The binder covers a largely hydrophobic surface, formed by several strands and the neighbouring loops and helices, on the Type II secretion system protein GspE N-terminal domain-containing protein from a Planctomycetota bacterium. It is a 65-residue minibinder with an N-terminal loop followed by two helices. All structures and binding effects described here are predicted by computation, not measured in a laboratory.

Target sequence: MKGMERITTVRLAEALSQAAAVPNEKITEALYQQDSTGVPFPELLVEGGDISEWDLAKLVVQHFQLPFLMASNFQIDPNAVACLPEEFLFEHRMLPLHVLGTTLTVSMPVLVTHKVLQEAQQLSSKNLFPIVGLGSENLRFLYELFPSHPRDGDDRRRKQLEKRGTGQSGDSWESIFDVGDQEVLKDLGL

Starting binder: SSFSLSEFPFFPNKKEFIKAIKKMMKSVKKAIKKASGDSEESKKKREEAERELKFLKSLLKQVKQ

This is the structural model for those sequences.
Amino acid sequence: MKGMERITTVRLAEALSQAAAVPNEKITEALYQQDSTGVPFPELLVEGGDISEWDLAKLVVQHFQLPFLMASNFQIDPNAVACLPEEFLFEHRMLPLHVLGTTLTVSMPVLVTHKVLQEAQQLSSKNLFPIVGLGSENLRFLYELFPSHPRDGDDRRRKQLEKRGTGQSGDSWESIFDVGDQEVLKDLGL
Amino acid sequence: SSFSLSEFPFFPNKKEFIKAIKKMMKSVKKAIKKASGDSEESKKKREEAERELKFLKSLLKQVKQ
Repeated sequence: MKGMERITTVRLAEALSQAAAVPNEKITEALYQQDSTGVPFPELLVEGGDISEWDLAKLVVQHFQLPFLMASNFQIDPNAVACLPEEFLFEHRMLPLHVLGTTLTVSMPVLVTHKVLQEAQQLSSKNLFPIVGLGSENLRFLYELFPSHPRDGDDRRRKQLEKRGTGQSGDSWESIFDVGDQEVLKDLGL
Repeated sequence: SSFSLSEFPFFPNKKEFIKAIKKMMKSVKKAIKKASGDSEESKKKREEAERELKFLKSLLKQVKQ
């Protein structure tokens, strides 16, 4: 597809390896975990501390020649934000910036999956026009827009579980469980 | 399992993103010309379109950096 960049698992893993951004052993382990759990491997690498969100975004933007947006440079359109549910925006760290007719311009991290993008189009009834942004920056703006949203949701609980020795390696049994993948539990006969 | 190997979204590359912005700007400029009357409805439509054009120009400027 001319002008549209598909970032496949193989292409991203290759880019990470070529840039020496992550040790090959960690890339291979994350790919295996993606296969068994369904959690996207770049999310596993970020959560495991193998690469920062910023370095991942910078690599993707540079390698795939994508535009990048710092949301702080824009006045966010409340009508665009209203196109998607608050809980959905926080869960996926998506920040709608502008709506023009049936087109919704959205800043989103590269960690957001294709299924999530399709769900966003169904929920908003808009054609999404995505641009790479930082999930942490988007989250900061979402809290400004929705100041009553709980700040210590799943991210805080996950960090607490990791500190209590259940996620110290990032590959721990309980860390995998705690991402909420009930499919993994069923595969293990639980 | 399916694990759907094309898990990550399509992103327009920089060139296609700029092209899309310019197409939107052209459409908005046409709307401004079309709302040239003196009615309150025409003035309101023109003001809205000018705000949209300002956003698109700002977006284009940032992406070109």

Each design is made from the current lead, the best binder so far, and compared with it. Mutations are always in the binder.

## Design 1: Phe10Asp

Binder Phe10, in the loop, rests against target Arg6. What happens when it becomes a negatively charged aspartate?

Result: Predicted binding is essentially unchanged, and the starting binder remains the current lead. Asp10 forms a salt bridge with target Arg6 and touches Met4. The charge pair may simply compensate for the lost aromatic packing.

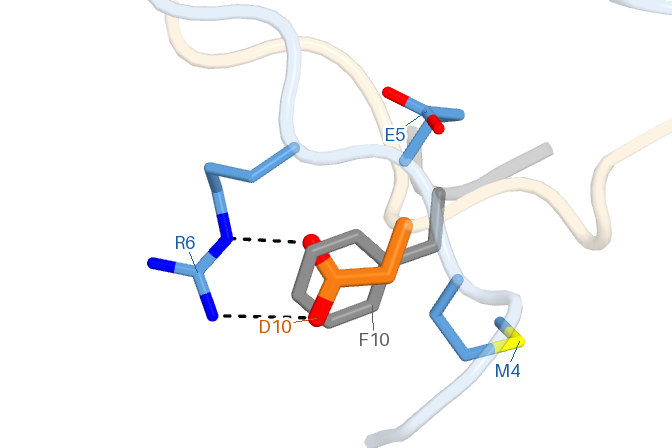
Phe10Asp, with the old side chain in gray, the new one in orange, and target Met4, Glu5 and Arg6 in blue. These views use one predicted model apiece and draw its polar contacts as dashes; the text follows the consensus of the predictions, so the two can differ.

## Design 2: Pro12Leu

Binder Pro12, also in the loop, contacts target Met4, Phe129 and Pro130. How does leucine compare?

Result: Pro12Leu is predicted to strengthen binding and is carried forward. Leu12 packs only against target Met4, so the contacts do not explain the gain. Removing proline's backbone constraint may let the loop settle more comfortably.

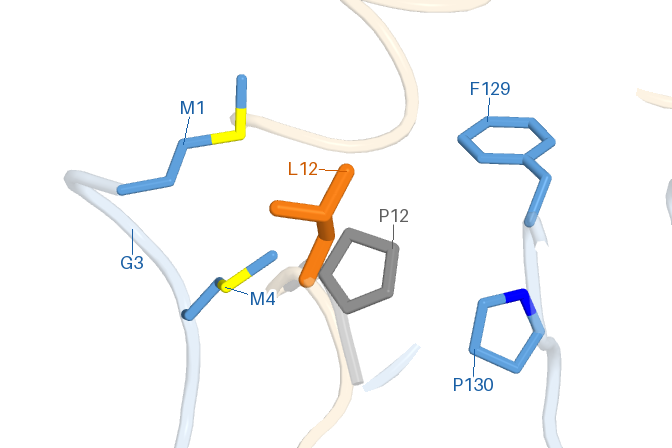
Pro12Leu beside target Met4, Phe129 and Pro130.

## Design 3: Leu12Phe, Glu16Arg, Phe55Gln

Binder Leu12 touches target Met4, Glu16 in the first helix touches target Gly3, and Phe55 in the second lies against target Phe74, Leu97, His98 and Thr105. What follows from changing all three?

Result: The design is far less likely to bind, by the model, which cannot place it reliably. Added loop bulk, charge reversal or lost aromatic packing could each contribute, but their effects cannot be separated.

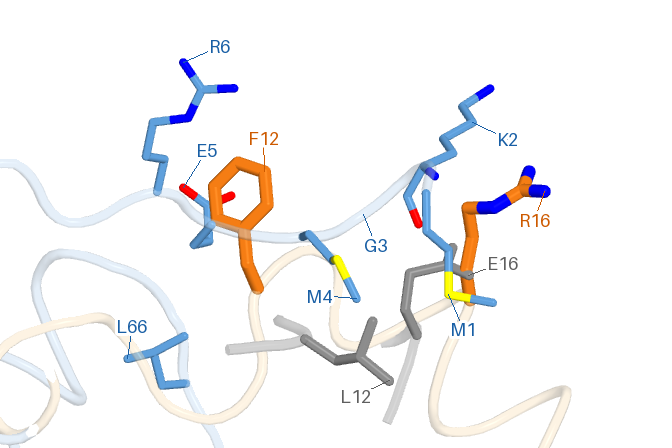
Leu12Phe and Glu16Arg, overlaid on the earlier pose, near target Gly3, Met4 and Leu66.

## Design 4: Phe17Gln

Binder Phe17, in the first helix, sits among target Pro67, Phe129 and Ile131. What does glutamine do here?

Result: Predicted binding is sharply reduced, and no dependable bound structure emerges. A smaller, polar amide probably cannot replace the ring among these nonpolar neighbours.

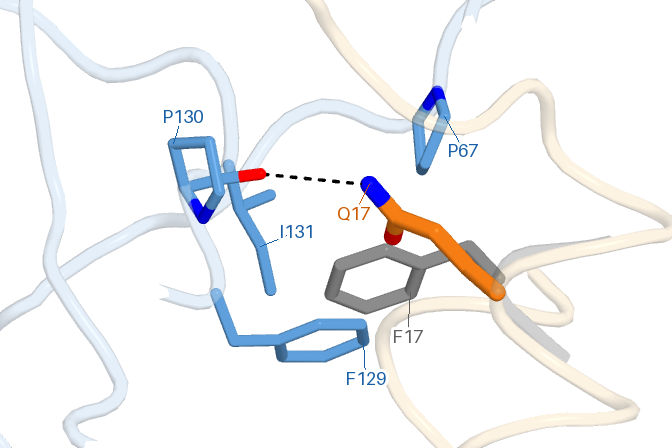
Phe17Gln with target Pro67, Phe129 and Ile131.

## Design 5: Glu7Arg, Phe10Lys, Phe55Leu

In the binder loop, Glu7 grazes target His114, while Phe10 contacts target Arg6 and His114. Binder Phe55 covers the patch around target Phe74 and His98. How do two positive charges and a smaller hydrophobe fare?

Result: The design ranks far lower, and its position on the target is uncertain. Lys10 might be repelled by target Arg6, though no single mutation can be blamed.

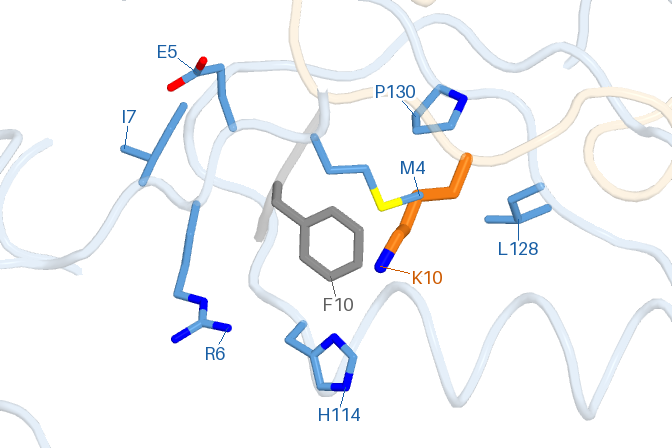
Phe10Lys, overlaid on the earlier pose, near target Arg6 and His114.

## Design 6: Leu59Arg

Binder Leu59, in the second helix, leans on target Phe74. What is the effect of arginine?

Result: Leu59Arg is predicted to weaken binding greatly, leaving no reliable complex. The likely cost is pulling a charged group out of water and into a hydrophobic contact.

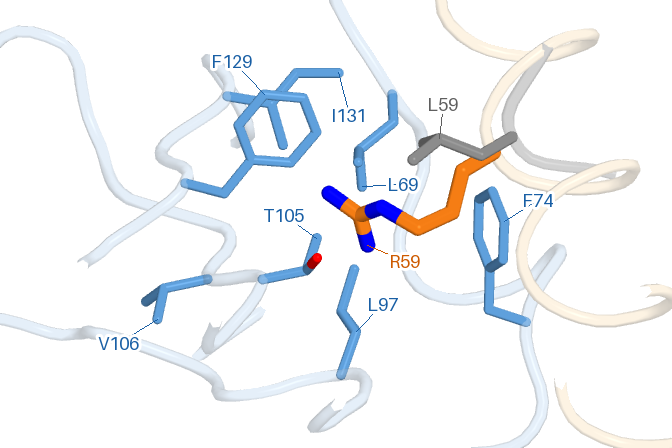
Leu59Arg, overlaid on the earlier pose, among target Leu69, Phe74, Leu97 and Ile131.

## Design 7: Phe8Glu, Ile21Phe, Val28Ile

Binder Phe8, in the loop, brushes target His114. In the first helix, Ile21 meets target Phe129 and Val28 meets target Leu100. What comes of adding a loop charge and enlarging both helix residues?

Result: The design is predicted to bind worse. Glu8 only skims target Met4 and Gln121, Phe21 stays on target Phe129, and Ile28 hardly reaches target Leu100. Binder Glu52 gains a hydrogen bond to target His98, but Met24 loses target Phe129 and Phe55 loses target Thr105. Extra bulk may disturb the helices' fit, although no mutation is tested alone.

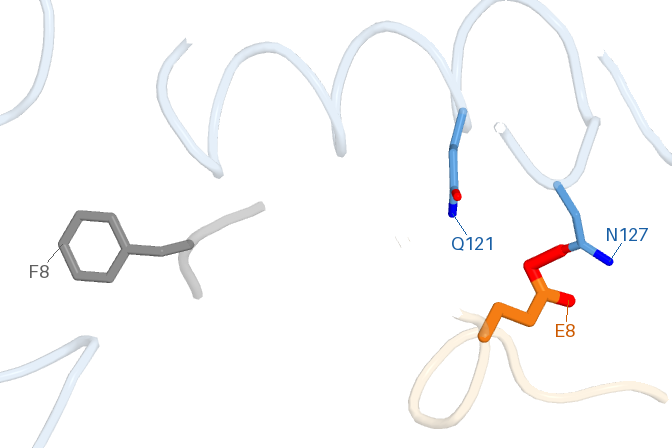
Phe8Glu near target Gln121 and Asn127, with the old binder overlaid on the new pose.

## Design 8: Ile21Tyr

Binder Ile21 packs against target Phe129. How does tyrosine, with its ring and hydroxyl group, perform?

Result: Predicted binding is reduced. Tyr21 keeps that contact and hydrogen-bonds to target Thr105, while binder Glu16 reaches target Lys2 and Glu52 bonds to target His98. However, binder Phe55 loses target Leu97 and Thr105, and Ser58 loses target Phe74. A ring here seems to crowd out the second helix's packing, outweighing the new bonds.

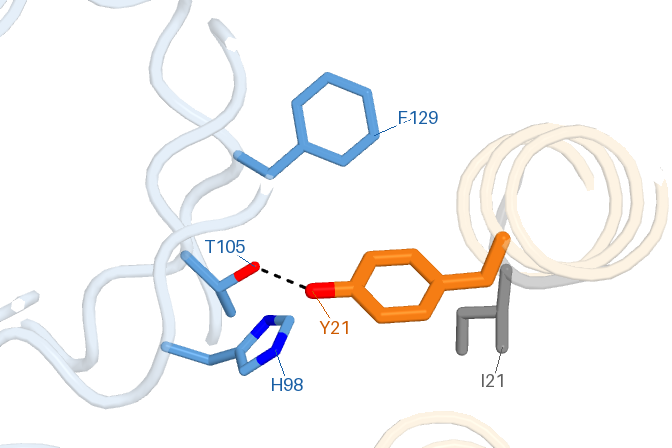
Ile21Tyr with target His98, Thr105 and Phe129.

## Design 9: Met24Leu

Binder Met24, in the first helix, spans target Leu100, Thr103 and Phe129. What happens with a branched leucine?

Result: This design ranks lower. Leu24 retains only target Leu100, and the binder shifts, bringing Leu59 onto target Ile131 and taking Val28 off target Leu100. Methionine's longer, flexible chain probably reaches across this surface better.

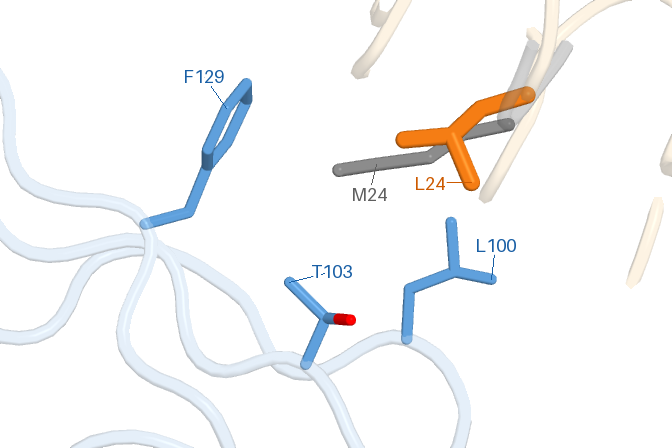
Met24Leu with target Leu100, Thr103 and Phe129.

## Design 10: Phe3Leu

Binder Phe3, near the start of the loop, makes no lasting contact with the target. How does leucine affect the prediction?

Result: Predicted binding is about the same, and the mutation is not kept. Leu3 finds no consistent partner either, suggesting that this position contributes little.

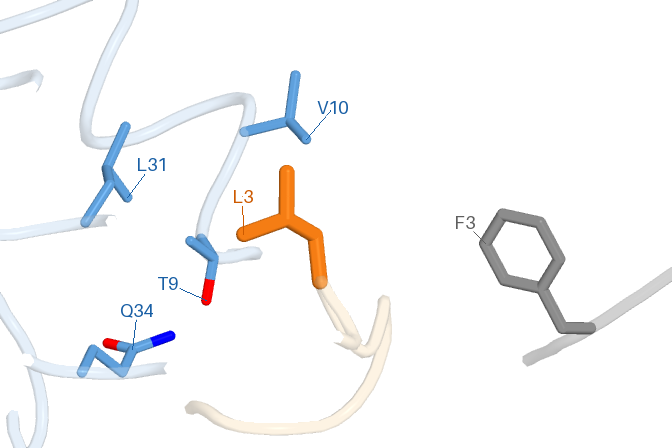
Phe3Leu with target Thr9, Val10, Leu31 and Gln34, the old binder overlaid on the new pose.

## Design 11: Phe55Thr

Binder Phe55 contacts target Phe74, Leu97, His98 and Thr105. What does the much smaller threonine do?

Result: The design ranks about level with the current lead, which stays. Thr55 still touches target Phe74 and His98. Binder Leu56 gains target His98, while Ile21 loses target Phe129 and Gln62 loses target Phe74. The ring appears dispensable, so its loss alone is unlikely to explain designs 3 and 5.

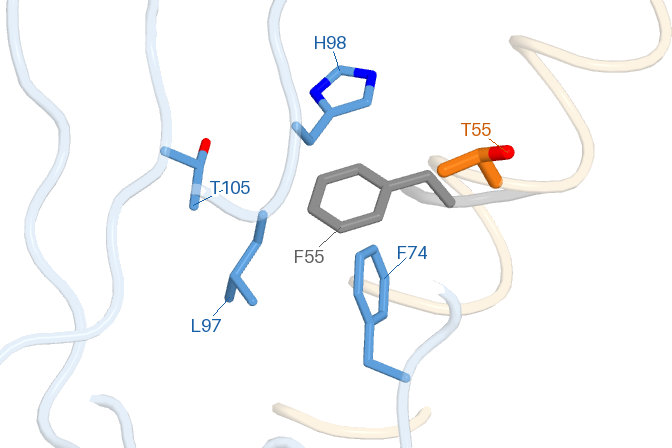
Phe55Thr with target Phe74, Leu97, His98 and Thr105.

## Design 12: Glu7Trp

Binder Glu7 makes only glancing contact with target His114. How does a large tryptophan fare?

Result: Predicted binding is effectively unchanged, so Glu7 stays. Trp7 lies against the target's Leu12, Pro40 and Pro42. New contacts from a presumably mobile loop may barely repay the cost of holding it still.

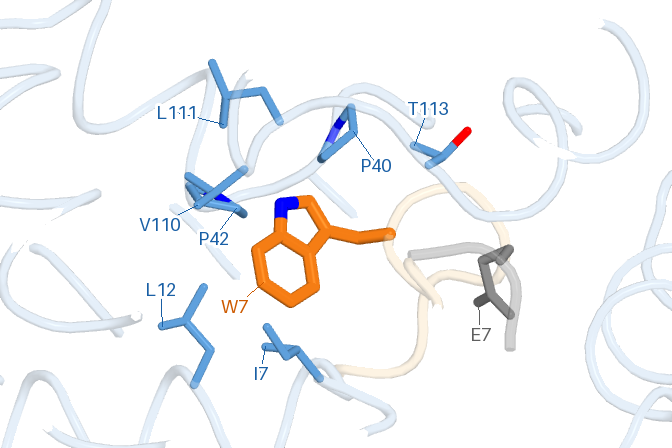
Glu7Trp near target Leu12, Pro40 and Pro42, with the old binder overlaid on the new pose.

## Design 13: Phe11Leu

Binder Phe11, in the loop, shares a backbone hydrogen bond with target Glu5 and nestles among target Ile7, Leu66, Met108, Pro130, Ile131 and Val132. What happens when it becomes leucine?

Result: Predicted binding is improved, and Phe11Leu joins Pro12Leu in the current lead. Leu11 keeps the backbone bond and the packing with target Ile7, Leu66 and Met108. It touches less of the target, so contacts alone do not explain the gain; perhaps it fits with less strain.

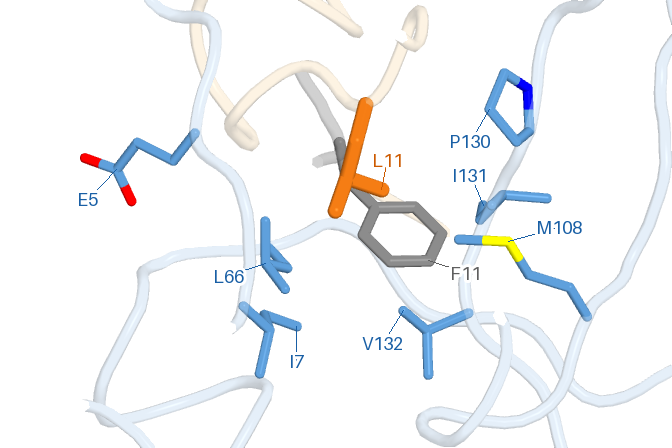
Phe11Leu among target Glu5, Ile7, Leu66, Met108 and Pro130.

## Design 14: Glu7Thr, Leu11Trp, Leu59His

Binder Glu7 now has no regular partner, Leu11 sits among target Ile7, Leu66 and Met108, and Leu59 rests on target Phe74. What is the combined effect of these mutations?

Result: The design is predicted to bind far worse, with no trustworthy placement. Tryptophan may overfill its site and histidine may be too polar for target Phe74, but neither cause is isolated.

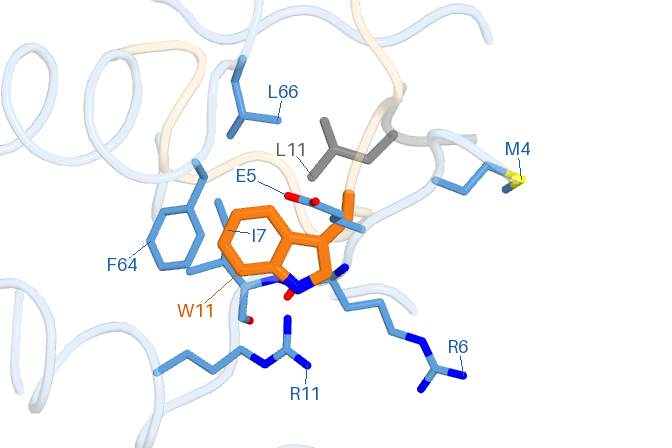
Leu11Trp, overlaid on the earlier pose, near target Glu5, Ile7, Phe64 and Leu66.

## Design 15: Glu52Phe

Binder Glu52, in the second helix, lies against target Leu100. How does a nonpolar ring compare?

Result: Glu52Phe is predicted to weaken binding. Phe52 contacts target His98 and Leu100, but binder Met24 and Val28 both lose touch with that leucine. The ring seems to gain its place at the first helix's expense.

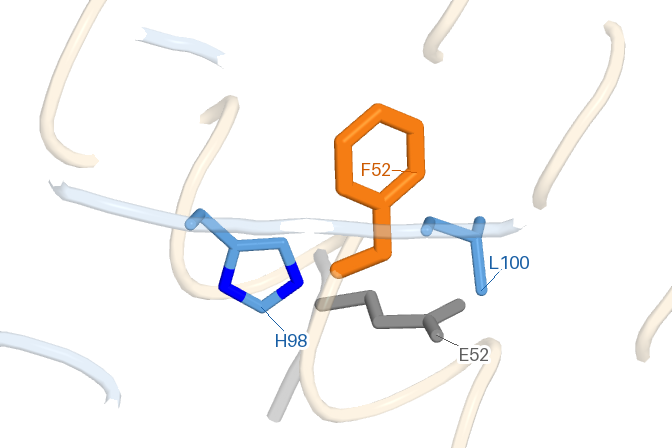
Glu52Phe beside target His98 and Leu100.

## Design 16: Met24Asn

In the current lead, binder Met24 touches target Leu100 and Phe129. What does asparagine do there?

Result: By the model, the design is much less likely to bind, and its bound arrangement is unresolved. Leucine at least kept this position hydrophobic. Asparagine is both short and polar, which may explain the larger loss.

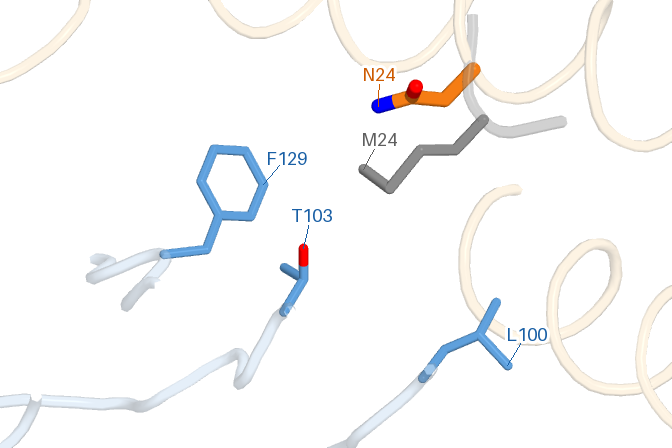
Met24Asn with target Leu100, Thr103 and Phe129.

## Design 17: Glu7Arg, Glu52Asp, Ser58Gln

Binder Glu7 has no stable contact, Glu52 touches target Leu100, and Ser58, further along the second helix, touches target Phe74. How do these mutations fare together?

Result: The design is predicted to bind better and becomes the current lead with all three. Asp52 hydrogen-bonds to target His98 and Gln58 to the backbone of target Asn73, each keeping its earlier packing, while Arg7 just brushes target Gln121. The binder shifts, and its Met24 leaves target Leu100. The new bonds plausibly help, but the credit belongs to the set.

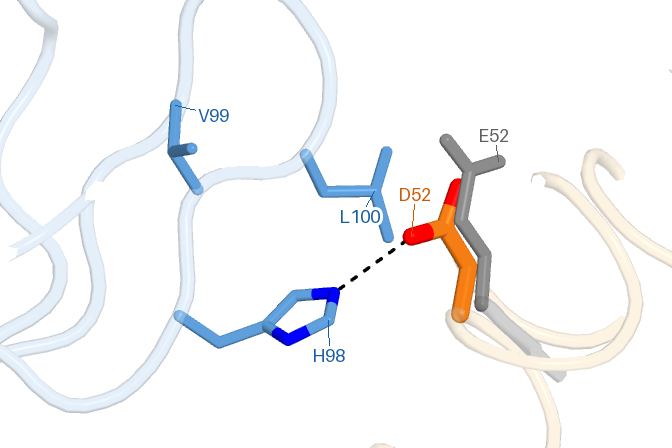
Glu52Asp beside target His98, Val99 and Leu100.

## Design 18: Leu12Ile

Binder Leu12 now only lightly touches target Leu66, Pro67 and Phe129. What happens with its isomer, isoleucine?

Result: The design ranks about the same, and Leu12 stays. Ile12 packs against target Phe129 as the binder shifts. Binder Pro9 trades target Leu117 and Gln118 for Arg6, and binder Gln62 loses its hydrogen bond to the backbone of target Met70. Gains and losses appear to cancel.

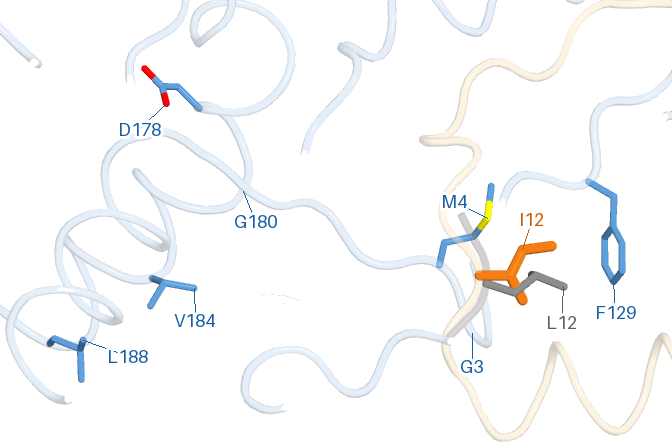
Leu12Ile near target Gly3, Met4 and Phe129.

## What the predictions favor

The best binder overall is design 17, which carries Glu7Arg, Phe11Leu, Pro12Leu, Glu52Asp and Ser58Gln. It ranks far higher than the starting binder, and its interface is predicted with confidence.

Final binder: SSFSLSRFPFLLNKKEFIKAIKKMMKSVKKAIKKASGDSEESKKKREEAERDLKFLKQLLKQVKQ

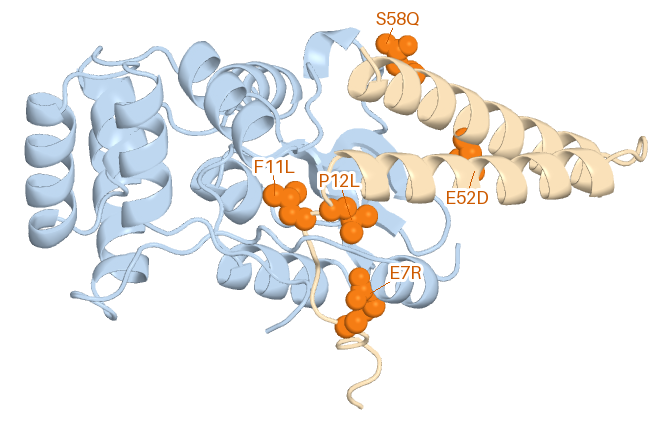
The final complex, with the target in pale blue, the binder in pale orange, and side chains that differ from the start as orange spheres.

The predictions favor a hydrophobic core carried by both binder helices: aromatic Phe17 against target Pro67, Phe129 and Ile131, long and flexible Met24 against target Phe129, and nonpolar Leu59 against target Phe74. In the loop, they prefer leucine at position 11, against target Leu66, Met108 and Pro130, and leucine or isoleucine at position 12.

Around that core, they favor polar side chains that both pack and hydrogen-bond. Binder Asp52 pairs with target His98 and Gln58 with target Asn73, though these were tested only together with Arg7, and binder Gln62 bonds to target Met70 and Asn73. Binder positions 3, 7, 10 and 55 each tolerate the single mutation tried.

The predictions argue against polar or charged residues at binder positions 17, 24 and 59, a shorter hydrophobe at 24, and aromatic rings at 21 or 52, where new contacts appear to displace the packing of neighbouring residues.